Design review: an antibody Fv against an alphaproteobacterial acyl carrier protein

The most distinctive feature of this site is a phenylalanine on the surface of a helix, a greasy aromatic patch in otherwise charged surroundings. It belongs to an acyl carrier protein from Alphaproteobacteria, one of the small acidic proteins that ferry growing fatty acid chains between enzymes. No binding was measured for this review; the structures and the outcomes alike are computed predictions.

Target sequence: MNDITAEVRDIIVFHLGVPEAKITHDARFKDDLGADSLDLVEIVMTCEERFDLEIPTKAAVTLATVGDVVRYIETRQAEPAAPAKSVAVRRPRLSFG

Starting heavy and light chains: VH: DVQLQESGPSLVKPSQTLSLTCSVTGDSVGNNLWSWIRKFPGNRLEYMGYVRPDGSAYYNPSLKSRISITRDTSKNQYYLDLNSVTTEDTATYYCANSNLQYWGQGTLVTVSA VL: DIVLTQSPATLSVTPGNSVSLSCRASQSVNTILHWYQQKSHESPRLLIKAASVLMSGIPSRFSGSGSGTDFTLSINSVETEDFGMYFCQQPISLPLTFGGGTKLEIK

Predicted starting complex, target first:
Amino acid sequence: MNDITAEVRDIIVFHLGVPEAKITHDARFKDDLGADSLDLVEIVMTCEERFDLEIPTKAAVTLATVGDVVRYIETRQAEPAAPAKSVAVRRPRLSFG
Amino acid sequence: DVQLQESGPSLVKPSQTLSLTCSVTGDSVGNNLWSWIRKFPGNRLEYMGYVRPDGSAYYNPSLKSRISITRDTSKNQYYLDLNSVTTEDTATYYCANSNLQYWGQGTLVTVSA
Amino acid sequence: DIVLTQSPATLSVTPGNSVSLSCRASQSVNTILHWYQQKSHESPRLLIKAASVLMSGIPSRFSGSGSGTDFTLSINSVETEDFGMYFCQQPISLPLTFGGGTKLEIK
């Protein structure tokens, strides 16, 4: 179990009080773990704080399972940091629209 | 529902280790995060830390390396050890569940020579 | 650490009157702020979770409001049993932190 999965599990146990054994990758927050919408907000905000990342409301509504949250965090942490080389001259582009 | 009860000495001498036990009924210590909180004279509350189901813990940085929180799932108990105490550690100590909904009754520990 | 600043430190009130207690957070906690009551010789009791959700068994004269950084606990028509300490608490950042408290006392 990687550090992200372990930490997400802690956050869920902390906020929901459910047995750790129920917190499987496929567990659904509402149907399997008994979370209501306020619980999910608390869990998402805690993840943002603990992992120093943003989970916009649009993304948050797609996170139905524990695995969804872990995958989101893993994806965000695997992205390259905003590079210092972005100080390179701006590139004027007609964005694809 | 969940019940918690603190036990341990009410008087500890400076430089000694303060050791407390929390006995839990209505839930398993192996299921949850379990917290210690203390209240100083003057009503300031300080969150001390928690122990995880796997036995590892989180500690408030303000307590540095003086604190240890452990658990024994076979006894359904968890513990606070606070090393090298001074009179400034005099407080009422509470155990609580993770979301701080269920609290023990609290135990006053006085640190005095 | 997220600092929670409560005001006033002491609030004197005649039973039957209404009061409001303030809690201000050093950074946004959205609506995720809890209120506790602690009477003499008792452990803290959770009154309101998530700024405004009244816990089961708490009298309806208690209510909460606010979001972001500014939060209010209101007690409509204070009763003698309401005197004691009130604390706000944030659960999203470690370490968990409490406000310094407001003492509600008889005028």
């Amino acid at each position: 179990m990687n550090d992200i999965t372990a930490e997400v599990r802690d956050i869920i146990v902390f906020h929901l009080g459910v047995p750790e054994a129920k917190i499987t990758h496929d567990a659904r927050f509402k149907d399997d773990l008994g979370a209501d919408s306020l619980d999910l907000v608390e869990i998402v905000m805690t993840c943002e704080e603990r992992f120093d990342l943003e989970i916009p409301t649009k993304a948050a509504v797609t996170l139905a399972t524990v695995g969804d949250v872990v995958r989101y965090i893993e994806t965000r942490q695997a992205e390259p940091a905003a590079p210092a080389k972005s100080v390179a001259v701006r590139r004027p582009r007609l964005s694809f629209g | 529902d969940v019940q918690l009860q603190e036990s341990g000495p009410s008087l500890v001498k400076p430089s000694q280790t303060l050791s407390l036990t929390c006995s839990v009924t209505g839930d398993s210590v192996g299921n949850n995060l379990w917290s210690w909180i203390r209240k100083f004279p003057g009503n300031r509350l300080e969150y001390m830390g928690y122990v995880r189901p796997d036995g590892s813990a989180y500690y408030n940085p303000s307590l540095k390396s003086r604190i240890s929180i452990t658990r024994d799932t076979s006894k359904n108990q968890y513990y606070l050890d606070l090393n090298s105490v001074t009179t400034e550690d005099t407080a009422t100590y509470y155990c609580a569940n993770s979301n701080l909904q269920y609290w023990g009754q609290g135990t006053l520990v006085t640190v005095s020579a | 650490d997220i600092v929670l600043t409560q005001s006033p430190a002491t609030l004197s009130v005649t039973p039957g009157n209404s009061v409001s207690l303030s809690c201000r957070a050093s950074q946004s906690v959205n609506t995720i702020l809890h209120w506790y009551q602690q009477k003499s010789h008792e452990s803290p009791r959770l009154l309101i979770k998530a700024a405004s959700v009244l816990m089961s068994g708490i009298p309806s004269r208690f209510s909460g409001s606010g979001s972001g950084t500014d939060f209010t606990l209101s007690i409509n028509s204070v009763e003698t049993e309401d005197f004691g300490m009130y604390f706000c608490q944030q659960p999203i950042s470690l370490p968990l932190t409490f406000g310094g408290g407001t003492k509600l006392e008889i005028k």

Residues are numbered sequentially along each chain, not by an antibody scheme. The phenylalanine is the target's Phe14. Asp10 and Val13 lie near it on one side, and His15, Glu20, Glu42, Met45, Glu49 and Arg50 complete most of the surface. In the starting model, the heavy chain covered Asp10, Val13, Pro19 and Glu20, the light chain covered Glu42 through Arg50, and both reached Phe14.

1. The first trial combined heavy Y50L + heavy N99H. Tyr50, in CDR-H2, made only marginal contact with the target's Asp10, and Asn99, in CDR-H3, only grazed Phe14 and His15. With heavy Y50L + heavy N99H applied, binding to the target was presumably greatly reduced, and the parent stayed as it was. The model gave no dependable placement for either new side chain. One possible reason is that leucine had no polar group to offer Asp10, though the two substitutions were not separated.

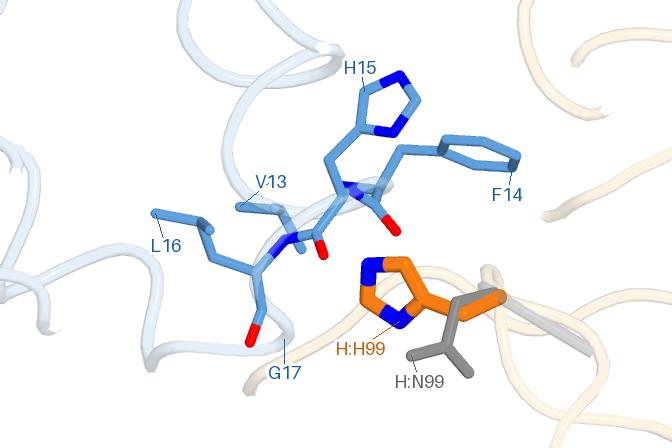
Heavy N99H near the target's Phe14 and His15, placed on the parent's pose, with the old side chain in gray, the new one in orange and target residues in blue. In every panel, a dashed line is a polar contact in that particular model; some don't hold up in repeat predictions, and the text doesn't count them.

2. This trial paired heavy L33F + heavy R52F. Leu33, in CDR-H1, sat against the target's Val13 and Phe14, while Arg52, in CDR-H2, formed a salt bridge with Asp10. The complex between the target and the heavy L33F + heavy R52F variant was predicted to bind far less tightly than the parent, which was kept. No reliable new contacts could be read from the model. Phenylalanine carries no charge, so losing the partner for Asp10 probably mattered, but the larger residue at 33 may have contributed.

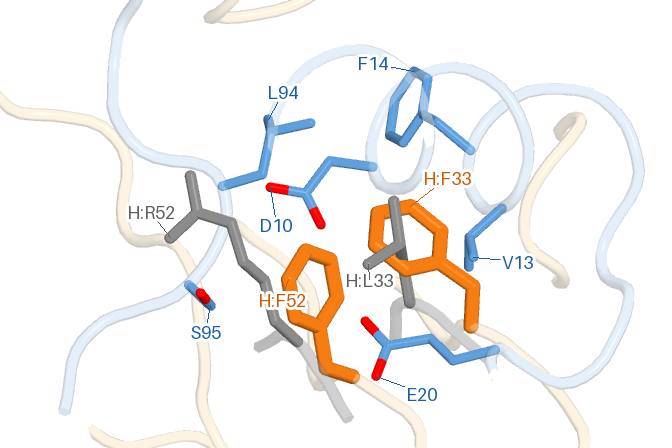
Heavy L33F and heavy R52F beside the target's Asp10, Val13, Phe14 and Glu20.

3. Heavy R52L + light N30Y came next. Arg52 held the same salt bridge to the target's Asp10, and light Asn30, in CDR-L1, lay against Met45. The predicted outcome of heavy R52L + light N30Y was a large loss of binding to the target, so the parent remained in place. The variant's binding arrangement was too uncertain to describe. Leucine is uncharged and could not have replaced arginine's attraction to Asp10, which is a plausible cause. What tyrosine did at light 30 cannot be told from this pair.

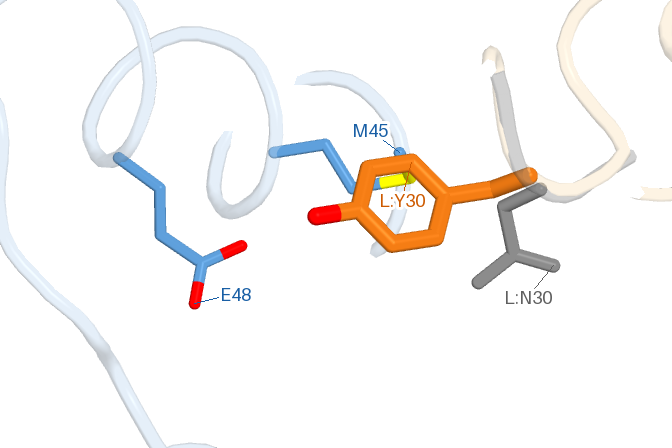
Light N30Y near the target's Met45 and Glu48, placed on the parent's pose.

4. The next pair was heavy N31S + heavy P53L. Asn31, in CDR-H1, rested on the target's Pro19, and Pro53, in CDR-H2, rested on Glu20. In the model, the heavy N31S + heavy P53L variant looked like a worse binder than the parent, which was retained. Ser31 kept only slight contact, now with Val13 and Glu20, whereas Leu53 touched both Arg9 and Glu20. Two light-chain contacts also appeared, Ile32 with Val41 and Ile92 with Met45. A bulky, greasy leucine may have suited charged Glu20 poorly, although the shorter residue at 31 could share the blame.

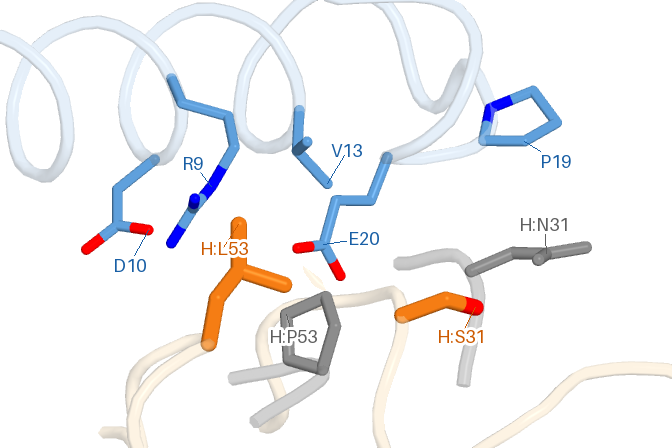
Heavy N31S and heavy P53L beside the target's Arg9, Pro19 and Glu20.

5. Heavy S98M + light I32L changed one residue in each chain. Ser98, in CDR-H3, touched the target's Phe14 and used its side chain to hydrogen-bond to that residue's backbone; light Ile32, in CDR-L1, contacted Glu42 and Met45. With heavy S98M + light I32L applied, binding to the target was presumably greatly reduced, and the parent did not change. The new contacts could not be assigned with any confidence. Methionine lacks the hydroxyl that serine used, which may explain part of the loss. Isoleucine to leucine is a modest change in shape, and its share is unknown.

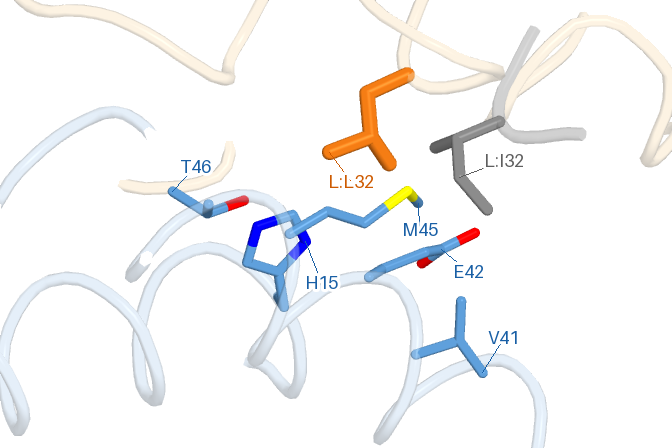
Light I32L beside the target's Glu42 and Met45.

6. Here the substitutions were heavy R52G + light Q27L. Arg52 again supplied the salt bridge to the target's Asp10, while light Gln27, in CDR-L1, made only fleeting contact with Glu49. The complex between the target and the heavy R52G + light Q27L variant was predicted to bind far less tightly than the parent, which carried on unchanged. No trustworthy pose emerged. Glycine has no side chain with which to answer the charge on Asp10, so that vacancy is the likelier reason, given how little Gln27 had touched.

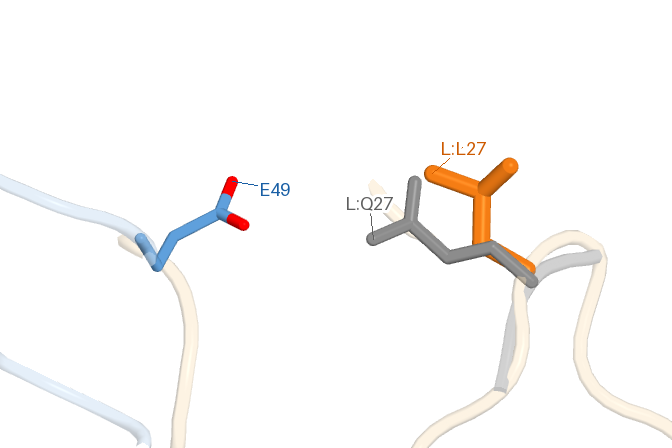
Light Q27L near the target's Glu49, placed on the parent's pose.

7. Light S93A + light L96Y altered two CDR-L3 residues. Ser93 hydrogen-bonded to the target's Glu49, and Leu96 lay against Phe14. The predicted outcome of light S93A + light L96Y was a loss of binding to the target, and the parent was kept. Ala93 still touched Glu49 but without the hydrogen bond, while Tyr96 stayed on Phe14 and added a hydrogen bond to Arg50. Light Ile92 gained contact with Met45, and heavy Ser98 no longer rested on Phe14. With gains and losses on both sides, the contacts do not explain the result.

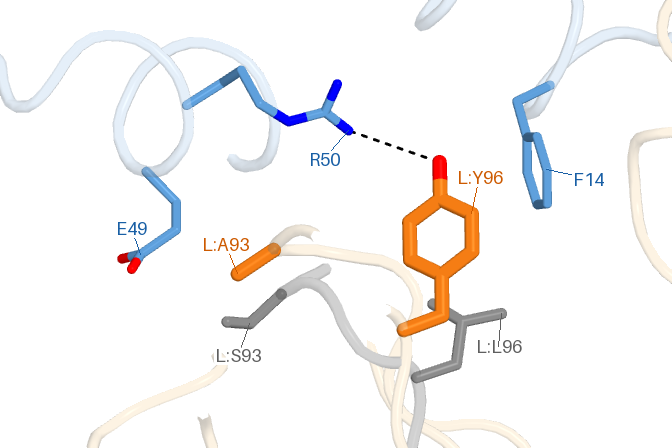
Light S93A and light L96Y beside the target's Phe14, Glu49 and Arg50.

8. This trial joined heavy P53L + light N30K. Heavy Pro53 lay on the target's Glu20 and light Asn30 on Met45. In the model, the heavy P53L + light N30K variant looked like a worse binder than the parent, which was not replaced. Leu53 remained on Glu20; Lys30 remained on Met45 and formed a salt bridge with Glu48. Light Ile32 also reached Val41, and light Ile92 reached Glu42 and Met45. Those extra contacts did not bring a predicted gain. The greasy leucine facing charged Glu20 is again a possible reason, but lysine's effect was not isolated.

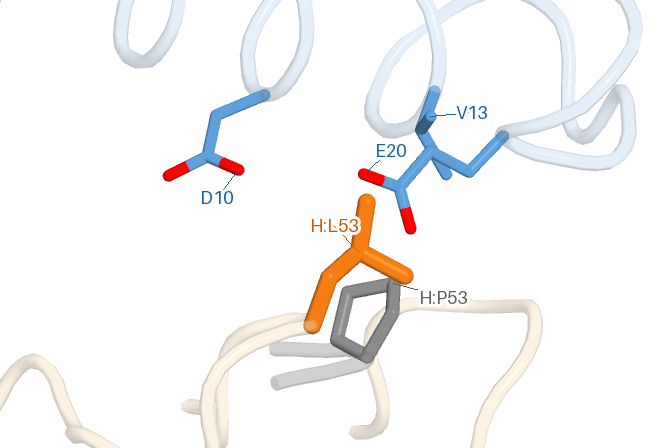
Heavy P53L beside the target's Asp10, Val13 and Glu20.

9. Light P91Y + light S93A returned to CDR-L3. Pro91 only brushed the target's Phe14 and His15, and Ser93 held its hydrogen bond to Glu49. With light P91Y + light S93A applied, binding to the target was presumably enhanced, and this variant became the new parent. Tyr91 lay against His15, and its backbone hydrogen-bonded to Arg50. Ala93 kept slight contact with Glu49 and Arg50. Elsewhere, light Thr31 gained a hydrogen bond to Glu42 and light Ile32 reached His15, while heavy Ser98 lost its contact with Phe14. The likely benefit was the broad aromatic ring of Tyr91 against His15, though the pair was tested together.

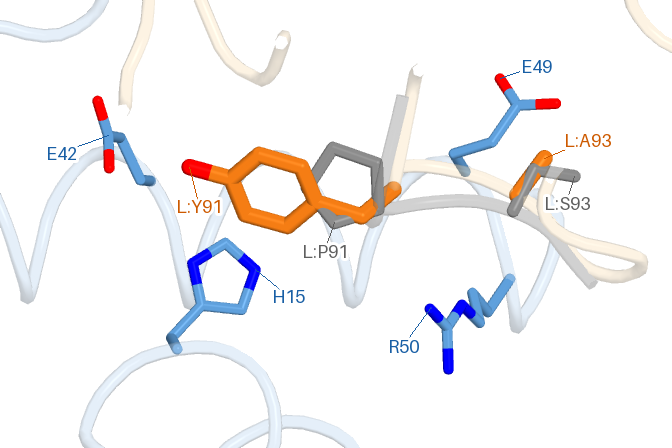
Light P91Y and light S93A beside the target's His15, Glu49 and Arg50, with the old binder laid onto the new pose.

10. On that parent, the substitutions were heavy P53S + light N30S. Heavy Pro53 contacted the target's Glu20, and light Asn30 contacted Met45. The complex between the target and the heavy P53S + light N30S variant was predicted to bind more tightly than the parent, so both substitutions were carried forward. Heavy Ser53 hydrogen-bonded to Glu20 through its backbone and made a further hydrogen bond to the same residue. Light Ser30 simply stayed on Met45. A small polar residue facing charged Glu20 is the probable reason, though light N30S cannot be excluded.

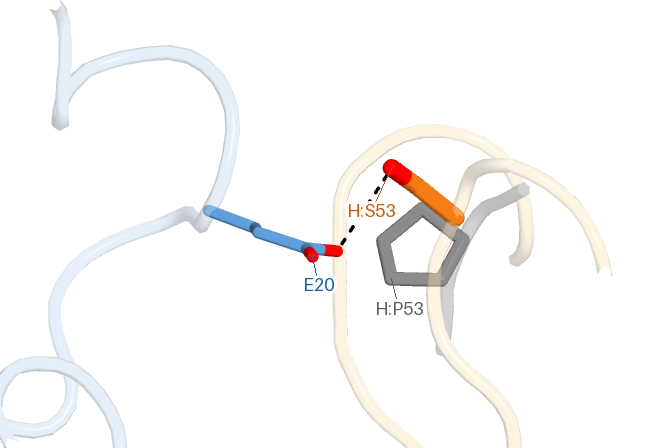
Heavy P53S beside the target's Glu20.

11. Light S28Y + light A50I placed larger residues in CDR-L1 and CDR-L2. Ser28 had no steady contact with the target, and Ala50 met Glu42 only at the margin. The predicted outcome of light S28Y + light A50I was a loss of binding to the target, leaving the parent in place. Tyr28 touched Met45 and Pro92, and Ile50 touched Leu38. Light Ile32, however, exchanged its contact with His15 for one with Thr46. The added bulk may have disturbed better-placed neighbors, but the contacts alone do not prove it.

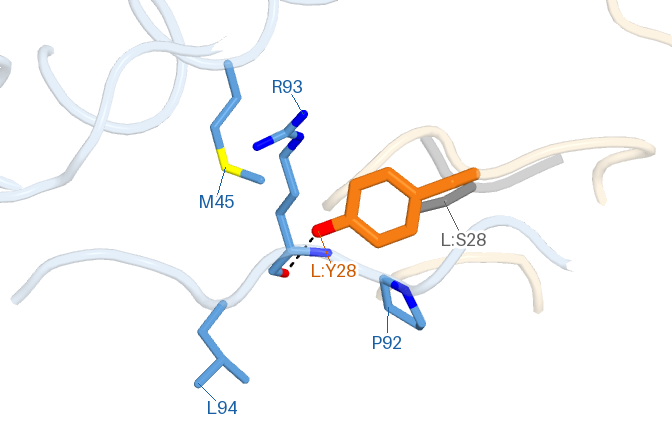
Light S28Y beside the target's Met45 and Pro92.

12. Heavy R52L + heavy N99S followed. Arg52 still bridged to the target's Asp10, and Asn99 now lay against Phe14 and Gly17. In the model, the heavy R52L + heavy N99S variant looked like a far worse binder than the parent, which was retained. The prediction did not settle on a usable pose. Loss of the positive charge opposite Asp10 is the simplest explanation, while serine at 99, smaller than asparagine, may have added to it.

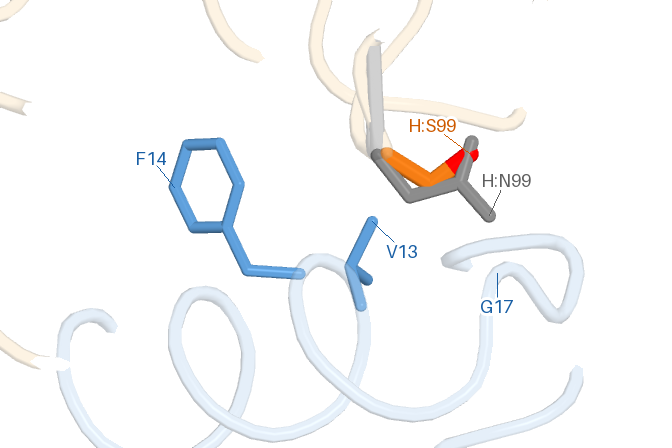
Heavy N99S near the target's Phe14 and Gly17, placed on the parent's pose.

13. Heavy N32G + light I32F changed position 32 in both chains. Heavy Asn32 made light contact with the target's Val13, Val18, Pro19 and Glu20; light Ile32 lay against His15 and Glu42. With heavy N32G + light I32F applied, binding to the target was presumably greatly reduced, and the parent was unchanged. Neither new residue could be placed reliably. Glycine removed a polar side chain and phenylalanine added bulk, but nothing in the contacts shows which change did the harm.

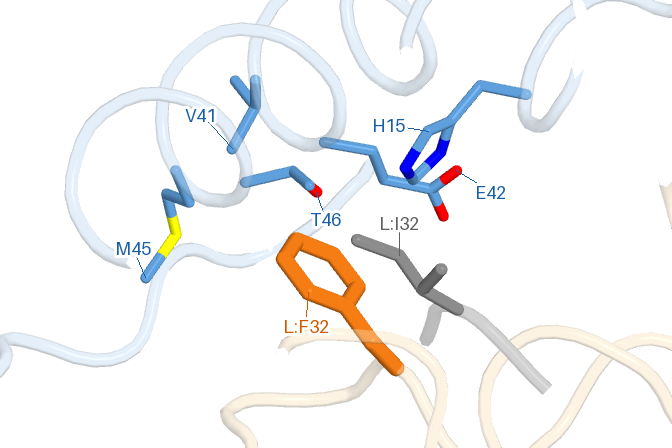
Light I32F beside the target's His15, Glu42 and Met45.

14. Next came heavy Y50H + heavy N99F. Tyr50 hydrogen-bonded to the target's Asp10 and also touched Phe14, while Asn99 rested on Phe14 and Gly17. The complex between the target and the heavy Y50H + heavy N99F variant was predicted to bind more tightly than the parent and took its place. His50 and Phe99 kept the contacts of the residues they replaced. Around them, heavy Asn31 reached Ala21, and heavy Asn32 settled on Pro19 and hydrogen-bonded through its side chain to the backbone of Glu20. An aromatic ring at 99 probably suited Phe14 better than a polar amide, though histidine's share is unresolved.

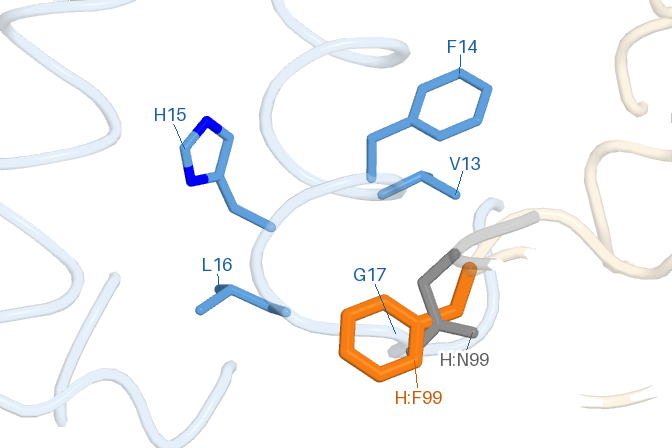
Heavy N99F beside the target's Phe14 and Gly17.

15. Heavy H50Y + light Y91V was tried on the new parent. His50 hydrogen-bonded to the target's Asp10 and touched Phe14; light Tyr91 covered Phe14 and His15, with its backbone hydrogen-bonded to Arg50. The predicted outcome of heavy H50Y + light Y91V was a large loss of binding to the target, and the parent stood. Tyr50 preserved the contacts of His50, but Val91 kept only the backbone bond to Arg50. Heavy Asn32 lost both Pro19 and its bond to Glu20, and heavy Arg52 lost contact with Ala6. Valine's lack of an aromatic ring is a likely cause, with some doubt because heavy 50 changed too.

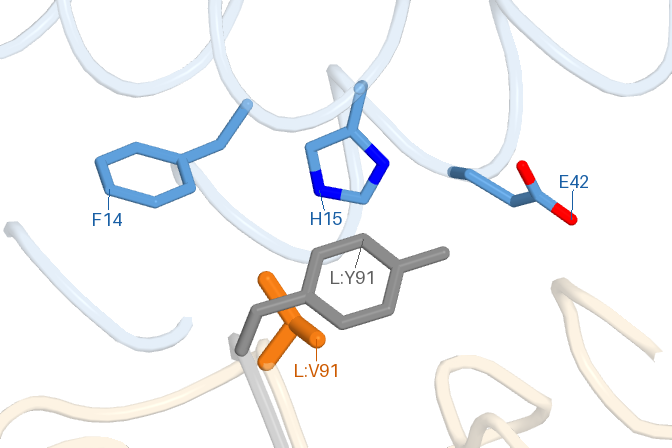
Light Y91V beside the target's Phe14 and His15.

The overall best was the variant from trial 14, which carried heavy Y50H, P53S and N99F with light N30S, P91Y and S93A. It was predicted to bind far better than the starting design.

Final heavy and light chains: VH: DVQLQESGPSLVKPSQTLSLTCSVTGDSVGNNLWSWIRKFPGNRLEYMGHVRSDGSAYYNPSLKSRISITRDTSKNQYYLDLNSVTTEDTATYYCANSFLQYWGQGTLVTVSA VL: DIVLTQSPATLSVTPGNSVSLSCRASQSVSTILHWYQQKSHESPRLLIKAASVLMSGIPSRFSGSGSGTDFTLSINSVETEDFGMYFCQQYIALPLTFGGGTKLEIK

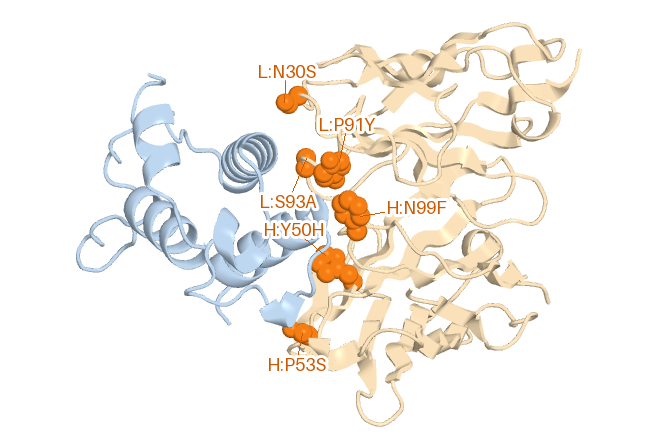
The whole final complex, with the target in pale blue, the binder in pale orange and the side chains that differ from the start as orange spheres.

What this target wants from a binder, as far as the predictions go, is a positive charge at its acidic edge and aromatic cover over its center. Heavy 52 should stay arginine to pair with Asp10: phenylalanine, leucine and glycine there all accompanied large predicted losses, though always beside a second substitution. Heavy 50 favors a polar ring that can hydrogen-bond to Asp10; histidine and tyrosine both did so, while leucine appeared only in a failing pair. Around Phe14, the predictions favor phenylalanine at heavy 99 and tyrosine at light 91, where valine gave up the contacts with Phe14 and His15. Heavy 53, facing Glu20, favors small, polar serine over leucine. The neighboring heavy Asn32 also appears worth keeping for its contacts with Pro19 and Glu20. Light 32 favors isoleucine, since leucine and phenylalanine both came with large predicted losses, again in pairs. Light 93 tolerates alanine in the best design, but its own effect remains unclear. The main things to avoid are removing the charge opposite Asp10, placing greasy bulk against Glu20, and assuming that a longer list of contacts means a better predicted binder.